The target was a HIT domain-containing protein from Chloroflexota, with this sequence: MTFERLYTPWRMKYIISNEQKKGCVFCDKLQQDASHDRENLVVYRAEETFVLMNLFPYNVGHLMILPRRHCAHLTDMPRETQFEMMLLTTYFTEILAAILNPEGFNVGINVGKAAGAGIDSHLHLHIVPRWEGDSNFMPVLGQTRVLPEELEITYDKILAEMKNHPPPTL

The starting design was an 85-residue minibinder: QTFDEKLERLKELLKEMRENPDDLEEHAEELEEFIEEIREEEEEIEEDEEDEYYDLEELNMMEQYLRFLLQDIEEKIERQRRKRQ

The two are predicted to dock like this:
């Protein structure tokens, strides 16, 4: 018996093509013309990924880096995409440091709904700026919770800093 | 109520929480009502067989954010109760 007999054609069906999925919140923003990027909080469109500001931020400057490919499992994310995702993570922590001066970051992916993913069908890596004392007290809530109009201010600051410090390319 | 109208409601609530940080129980009640209204709409969409699932993902995201806010407030209320004891 060879290893070829253990391989089934059904694995080919689970390989996600380089297509977006219509009706996915993230894919739909990616597919819209770039003239809608400010409205959709699209910060950057890279070769393998794109970057969104989170509409429901845990702290000011909360970003998401997403594969362009609609995929829910880390095993379905191409290596080039994984590399670019981490490269841009480094870059955007530097951008956020320059404009917000955070004391640290939470960086990570919630894989699956049980891990806390709000949308579990399309992977997204969170970058959350942190300051000591940004916990659950109302005064901290008032300073660290972001009003919708404050999102536009932060968006514009990020784009301005990116002009001074252009993103890396693969 | 459209998703944009829900966003405006969230904006007003966040502003009130910032301006009135001590009204914890009132904010918790408003968050609970908002969450319940969203859950009712999510259930209506899930029973509908057609293309309204676009709104379901956005409603899920907003619900989780509202629950995050509510949890923060409930922890503060509990902490205040412990200090009184």
């Amino acid at each position: 018996m060879t290893f070829e007999r253990l391989y089934t054609p059904w694995r080919m069906k689970y390989i996600i093509s380089n297509e977006q999925k219509k009706g996915c919140v993230f894919c739909d923003k990616l597919q819209q013309d770039a003239s809608h990027d400010r409205e959709n909080l699209v910060v950057y469109r890279a070769e393998e990924t794109f970057v969104l500001m989170n509409l429901f931020p845990y702290n000011v400057g909360h970003l998401m880096i997403l594969p362009r490919r609609h995929c829910a499992h880390l095993t379905d994310m191409p290596r080039e995409t994984q590399f670019e995702m981490m490269l841009l993570t480094t870059y955007f922590t530097e951008i956020l440091a320059a404009i917000l001066n955070p004391e640290g970051f939470n960086v990570g992916i919630n894989v699956g709904k049980a891990a806390g993913a709000g949308i579990d069908s399309h992977l997204h890596l969170h970058i959350v700026p942190r300051w000591e004392g940004d916990s659950n007290f109302m005064p901290v809530l008032g300073q660290t919770r972001v009003l919708p109009e404050e999102l536009e201010i932060t968006y514009d600051k990020i784009l301005a800093e990116m002009k001074n410090h252009p993103p890396p390319t693969l | 109520q459209t998703f944009d109208e829900k966003l405006e409601r969230l904006k007003e609530l966040l502003k009130e929480m910032r301006e009135n940080p001590d009204d914890l129980e009132e904010h918790a009640e408003e968050l609970e009502e908002f969450i319940e209204e969203i859950r009712e709409e999510e259930e209506e969409i899930e029973e509908d067989e057609e293309d309204e699932y676009y709104d379901l993902e956005e409603l899920n995201m907003m619900e989780q954010y509202l629950r995050f806010l509510l949890q923060d407030i409930e922890e503060k209320i509990e902490r205040q109760r412990r200090k009184r004891q």

The binder met its site with helices 1 and 3. Its L7, L10, M61, M62 and Y65 gathered around the target's loop residue F56. Helix 3 also lay against target G23, V25 and I119, while the binder's R18 and D72 formed salt bridges with target E150 and R145, respectively. The structures and binding effects described here are plausible, but all were computed rather than measured.

Each round made changes to the parent sequence, the best design up to that point. Round 1 tried M17R, Q64S and Y65T, which together were predicted to weaken binding. In the parent, M17 had rested on target M138, Q64 on target G118 and Y65 on target F56. The variant could not be placed reliably, but the shorter serine and threonine may have left gaps.

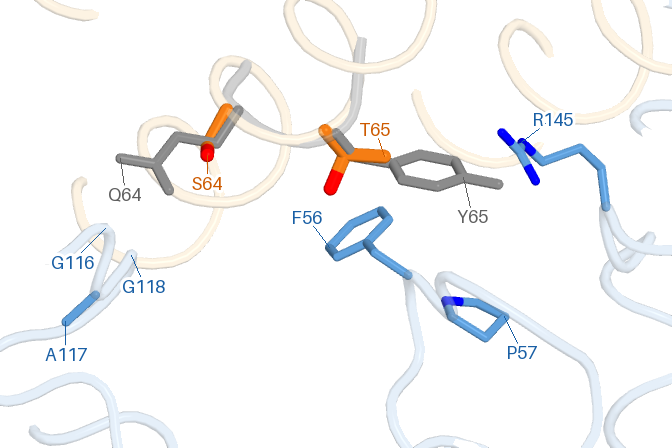
Y65T and Q64S are laid onto the parent's pose near target F56 and G118, with old side chains gray, new ones orange and target residues blue. The close-ups each come from a single predicted structure, whose polar contacts are dashed; a bond that most other predictions lack is treated as absent in the text.

In round 2, R18F, Y54K and E58Q scored below the parent. The binder's R18 had hydrogen-bonded to the backbone of target R145 and paired with target E150, and a phenylalanine side chain can do neither. Y54 had leaned on target G23, while E58 only grazed target V25. Losing the arginine is a plausible cause, though no dependable structure emerged.

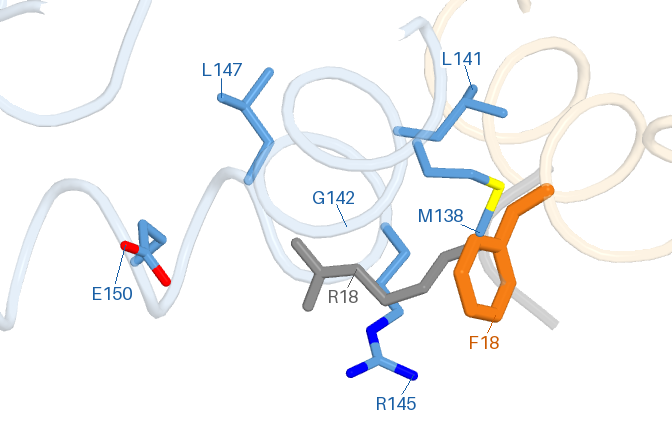
R18F is shown beside target R145, L147 and E150.

Round 3 paired L10F with Y65K and came out behind in the prediction. Both original residues had touched target F56. The new arrangement was uncertain, but extra bulk at binder position 10 and a charge at 65 could each have disturbed the nonpolar cluster around that ring.

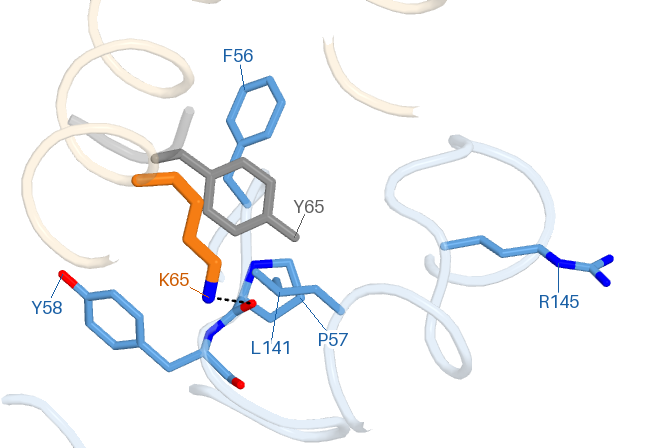
Y65K is shown with target F56, P57 and Y58.

With P21Y, E75F and K76W in round 4, computed binding went down. The binder's P21 had sat in a loop without a lasting target contact, while on helix 3, E75 brushed target N136 and K76 lay against target F137. The aromatic replacements yielded no clear binding mode, and the old contacts do little to explain why.

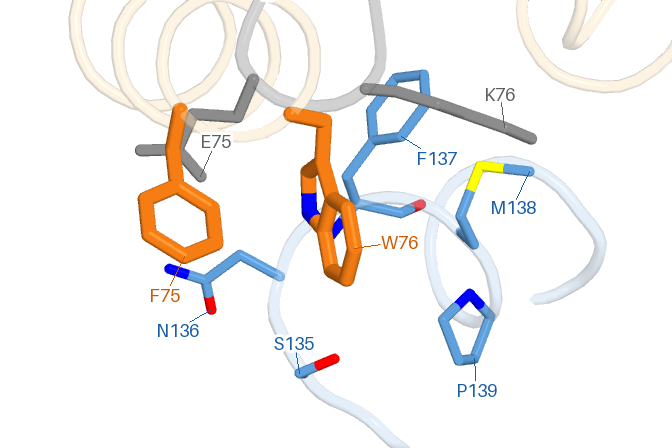
K76W and E75F appear next to target N136 and F137.

Round 5, L14Y with Y65M, scored below the parent. L14 had made a hydrophobic contact with target L147, and Y65 with target F56. The variant's position was unresolved. Methionine is nonpolar but lacks a flat ring, so shape may matter at binder position 65, although the larger tyrosine at 14 could equally be responsible.

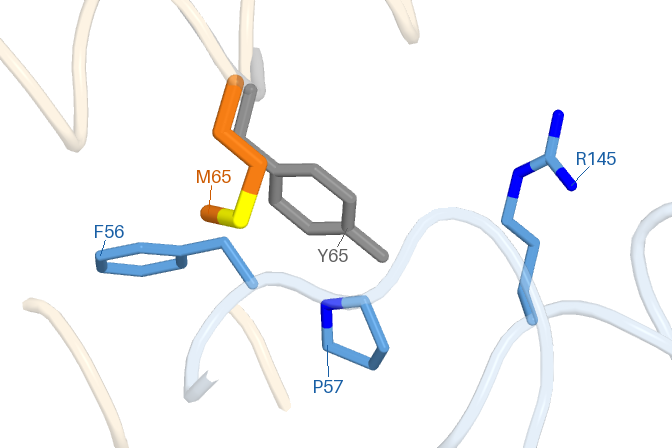
Y65M is overlaid on the parent's pose near target F56, P57 and R145.

Round 6 tried K15R, E57Q and E58L, which were predicted to strengthen binding greatly. On helix 1, K15 had only skimmed target L147, whereas R15 formed a salt bridge with target E149. On helix 3, E57 had hydrogen-bonded to the backbone of target V25. Q57 bonded to the target's backbone at both G23 and V25, and nestled against its C24 and I119. L58 turned a glancing touch on target V25 into proper packing.

Glutamine's amide can donate as well as accept hydrogen bonds, which probably suits exposed backbone, and leucine is a natural partner for valine. Elsewhere in the binder, K11 gained a salt bridge to target E149, E50 reached target K22, and Y53 hydrogen-bonded to target S121. The credit belongs to the changes as a group, and all three entered the parent sequence.

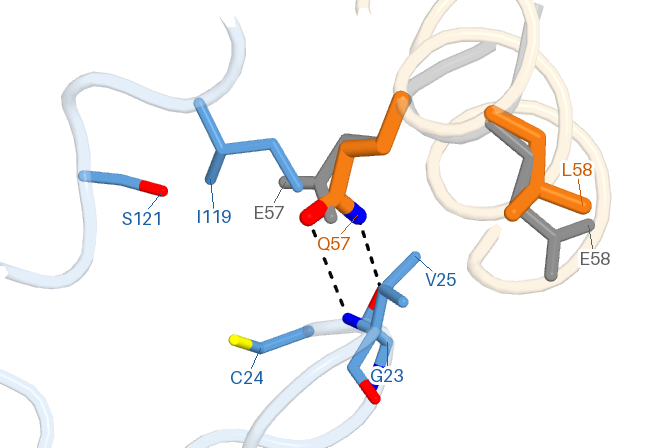
E57Q and E58L are shown with target G23, C24, V25 and I119.

Round 7 combined R15M, R18G, Q57L and K76L, and computed binding went down sharply. The replacements could not form the arginines' salt bridges to target E149 and E150, or Q57's hydrogen bonds. K76 had touched target F137, and glycine may also have loosened helix 1. Without a trustworthy complex, these possible costs could not be separated.

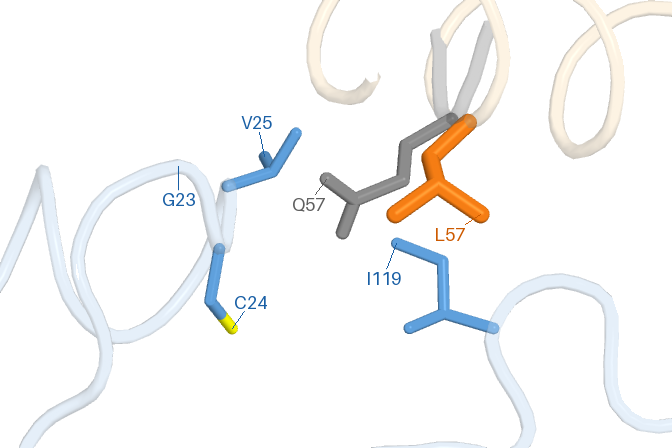
Q57L is laid onto the parent's pose beside target G23, V25 and I119.

Y54M, Y65F, L69K and K76A, in round 8, scored far below the parent. Y54 had rested on target V25 and D28, Y65 on target F56 and Y58, L69 on target R145 and K76 on target F137. The new contacts were undetermined, but a lysine beside target R145 might be repelled.

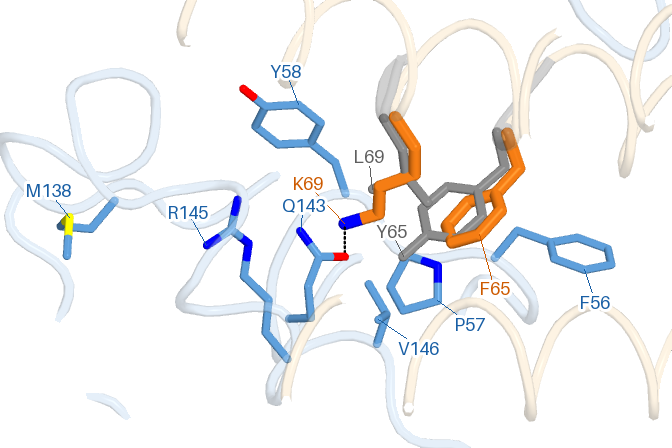
Y65F and L69K appear with target F56, Y58 and R145.

In round 9, Y54H and L58K came out far behind in the prediction. Both old side chains had covered target V25. No convincing placement was found, perhaps because a smaller polar ring and a charged lysine shelter that valine poorly.

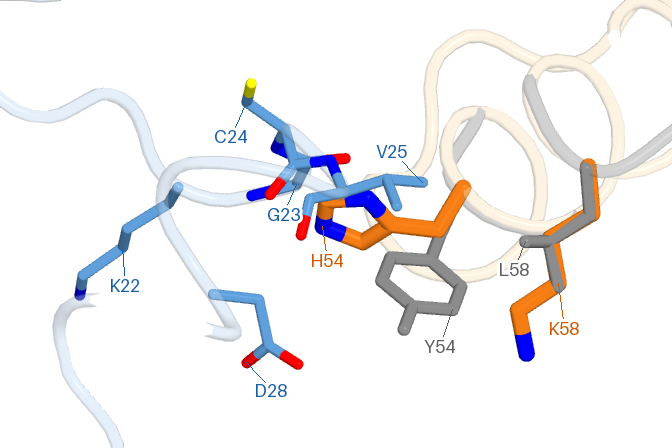
Y54H and L58K are overlaid on the parent's pose near target V25 and D28.

Round 10 tested Q57V and R79N, which were predicted to weaken binding greatly. The binder's R79, on helix 3, had contacted target N136. The variant's fit was uncertain, but valine is shorter than glutamine and its side chain cannot hydrogen-bond to target G23 or V25, a likely cost.

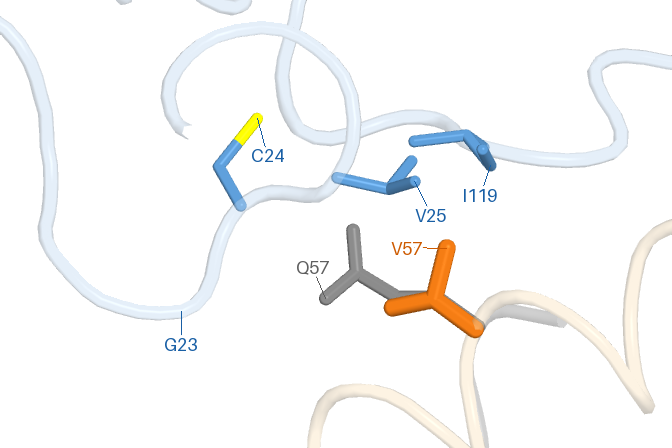
Q57V is shown beside target G23, C24 and V25.

With E50A and Y53L in round 11, computed binding stayed about level, and the parent was kept. A50 still touched target K22 and L53 still touched target G23. The hydrogen bonds from binder Y53 to target S121 and from binder Q57 to target G23 disappeared, suggesting that neither was essential.

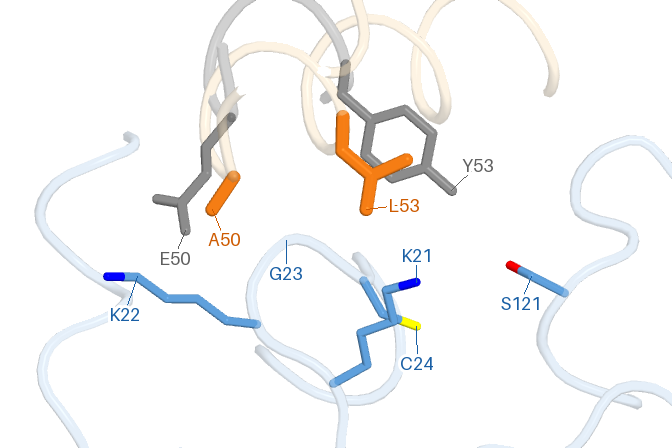
Y53L and E50A appear with target K22, G23 and S121.

Round 12 made K11R, E50Q, Q57M and Q64Y, and scored far below the parent. K11 had paired with target E149, E50 had met target K22, and Q64 had hydrogen-bonded to the backbone of target G116 and G118. No reliable complex resulted. Removing both backbone-binding glutamines, Q57 and Q64, may explain this, as may crowding by tyrosine.

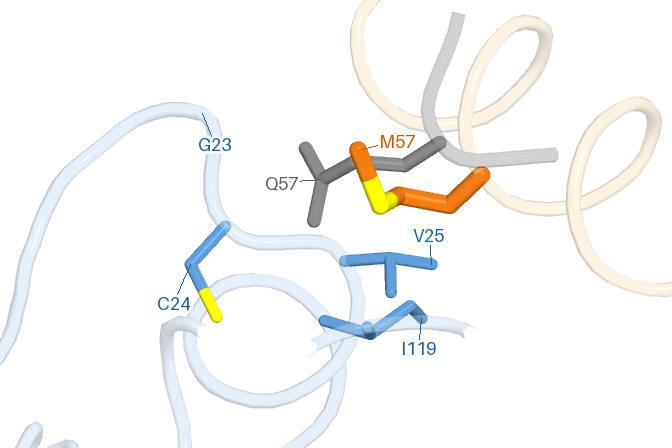
Q57M is shown with target G23, V25 and I119.

Round 13 introduced D4E, L7M, K11A and E42K, and came out ahead in the prediction. Where L7 had touched target F56, the longer, flexible M7 also reached target L55. A11 stayed against target P148 but gave up the salt bridge to target E149, and binder L14 lost contact with target L147. Binder E4 newly grazed target F3, while position 42 on helix 2 remained outside the interface. Broader nonpolar packing may have outweighed the losses, though no change was isolated. All four were carried forward.

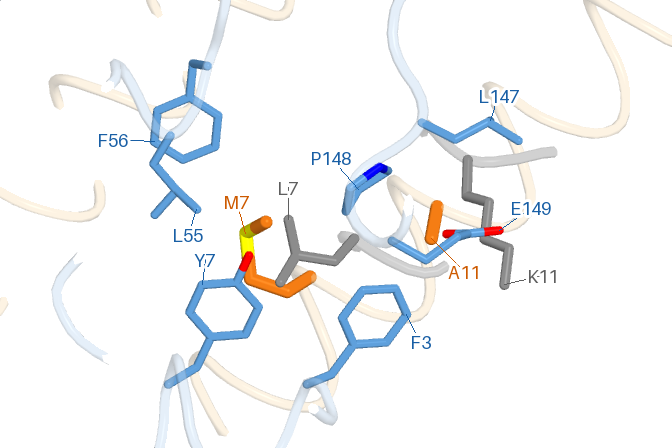
K11A and L7M are shown near target L55, F56, P148 and E149.

R15K and Q57K, in round 14, sent computed binding far down. The variant had no well-defined placement. R15 had paired with target E149, a salt bridge that lysine had not made in the starting design. At binder position 57, lysine's charged side chain cannot accept a hydrogen bond. Glutamate and glutamine both can, which may be why both bonded to the backbone of target V25.

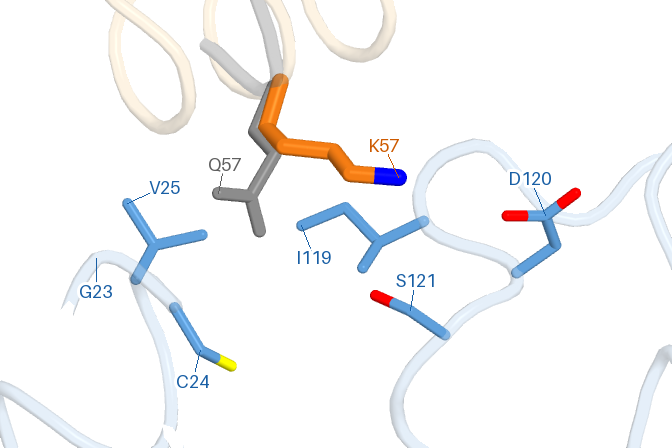
Q57K is laid onto the parent's pose near target G23, V25 and I119.

Round 15 paired D55Y with Q64E and scored above the parent. Binder position 55 made no stable target contact before or after. E64 kept the backbone bond to target G118 and exchanged the one to target G116 for a hydrogen bond with target Y58, whose hydroxyl plausibly suits a carboxylate. Binder N60 settled against target G118, while binder F68 left target R145. Both changes were kept, and their separate contributions are unknown.

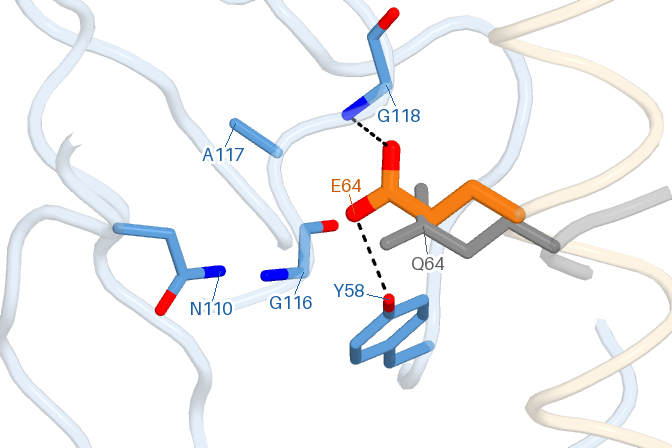
Q64E is shown with target Y58, G116 and G118.

The best design scored far above the start, and carried D4E, L7M, K11A, K15R, E42K, D55Y, E57Q, E58L and Q64E: QTFEEKMERLAELLREMRENPDDLEEHAEELEEFIEEIREEKEEIEEDEEDEYYYLQLLNMMEEYLRFLLQDIEEKIERQRRKRQ

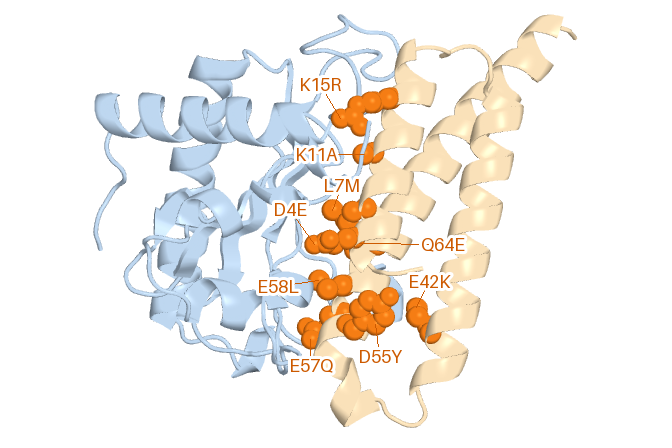
The whole final complex shows the target in pale blue and the binder in pale orange, with side chains that differ from the start as orange spheres.

For this target, the predictions favor a nonpolar cluster around its F56, supplied by binder M7, L10, M61, M62 and Y65, and cover for its V25 from binder Y54 and L58. Around that packing they favor specific polar partners: glutamine at binder position 57 for the backbone of target V25, glutamate at 64 for target Y58 and G118, and arginines at 15 and 18 for target E149 and E150. Binder L69 and D72 complement target R145.

Binder positions 11, 50 and 53 appeared tolerant of smaller side chains. The predictions disfavored designs that put a nonpolar residue or lysine at 57, removed R18, replaced Y54 or Y65, or placed lysine at the packing positions 58 and 69. Because every change arrived with others, each of these preferences remains an inference.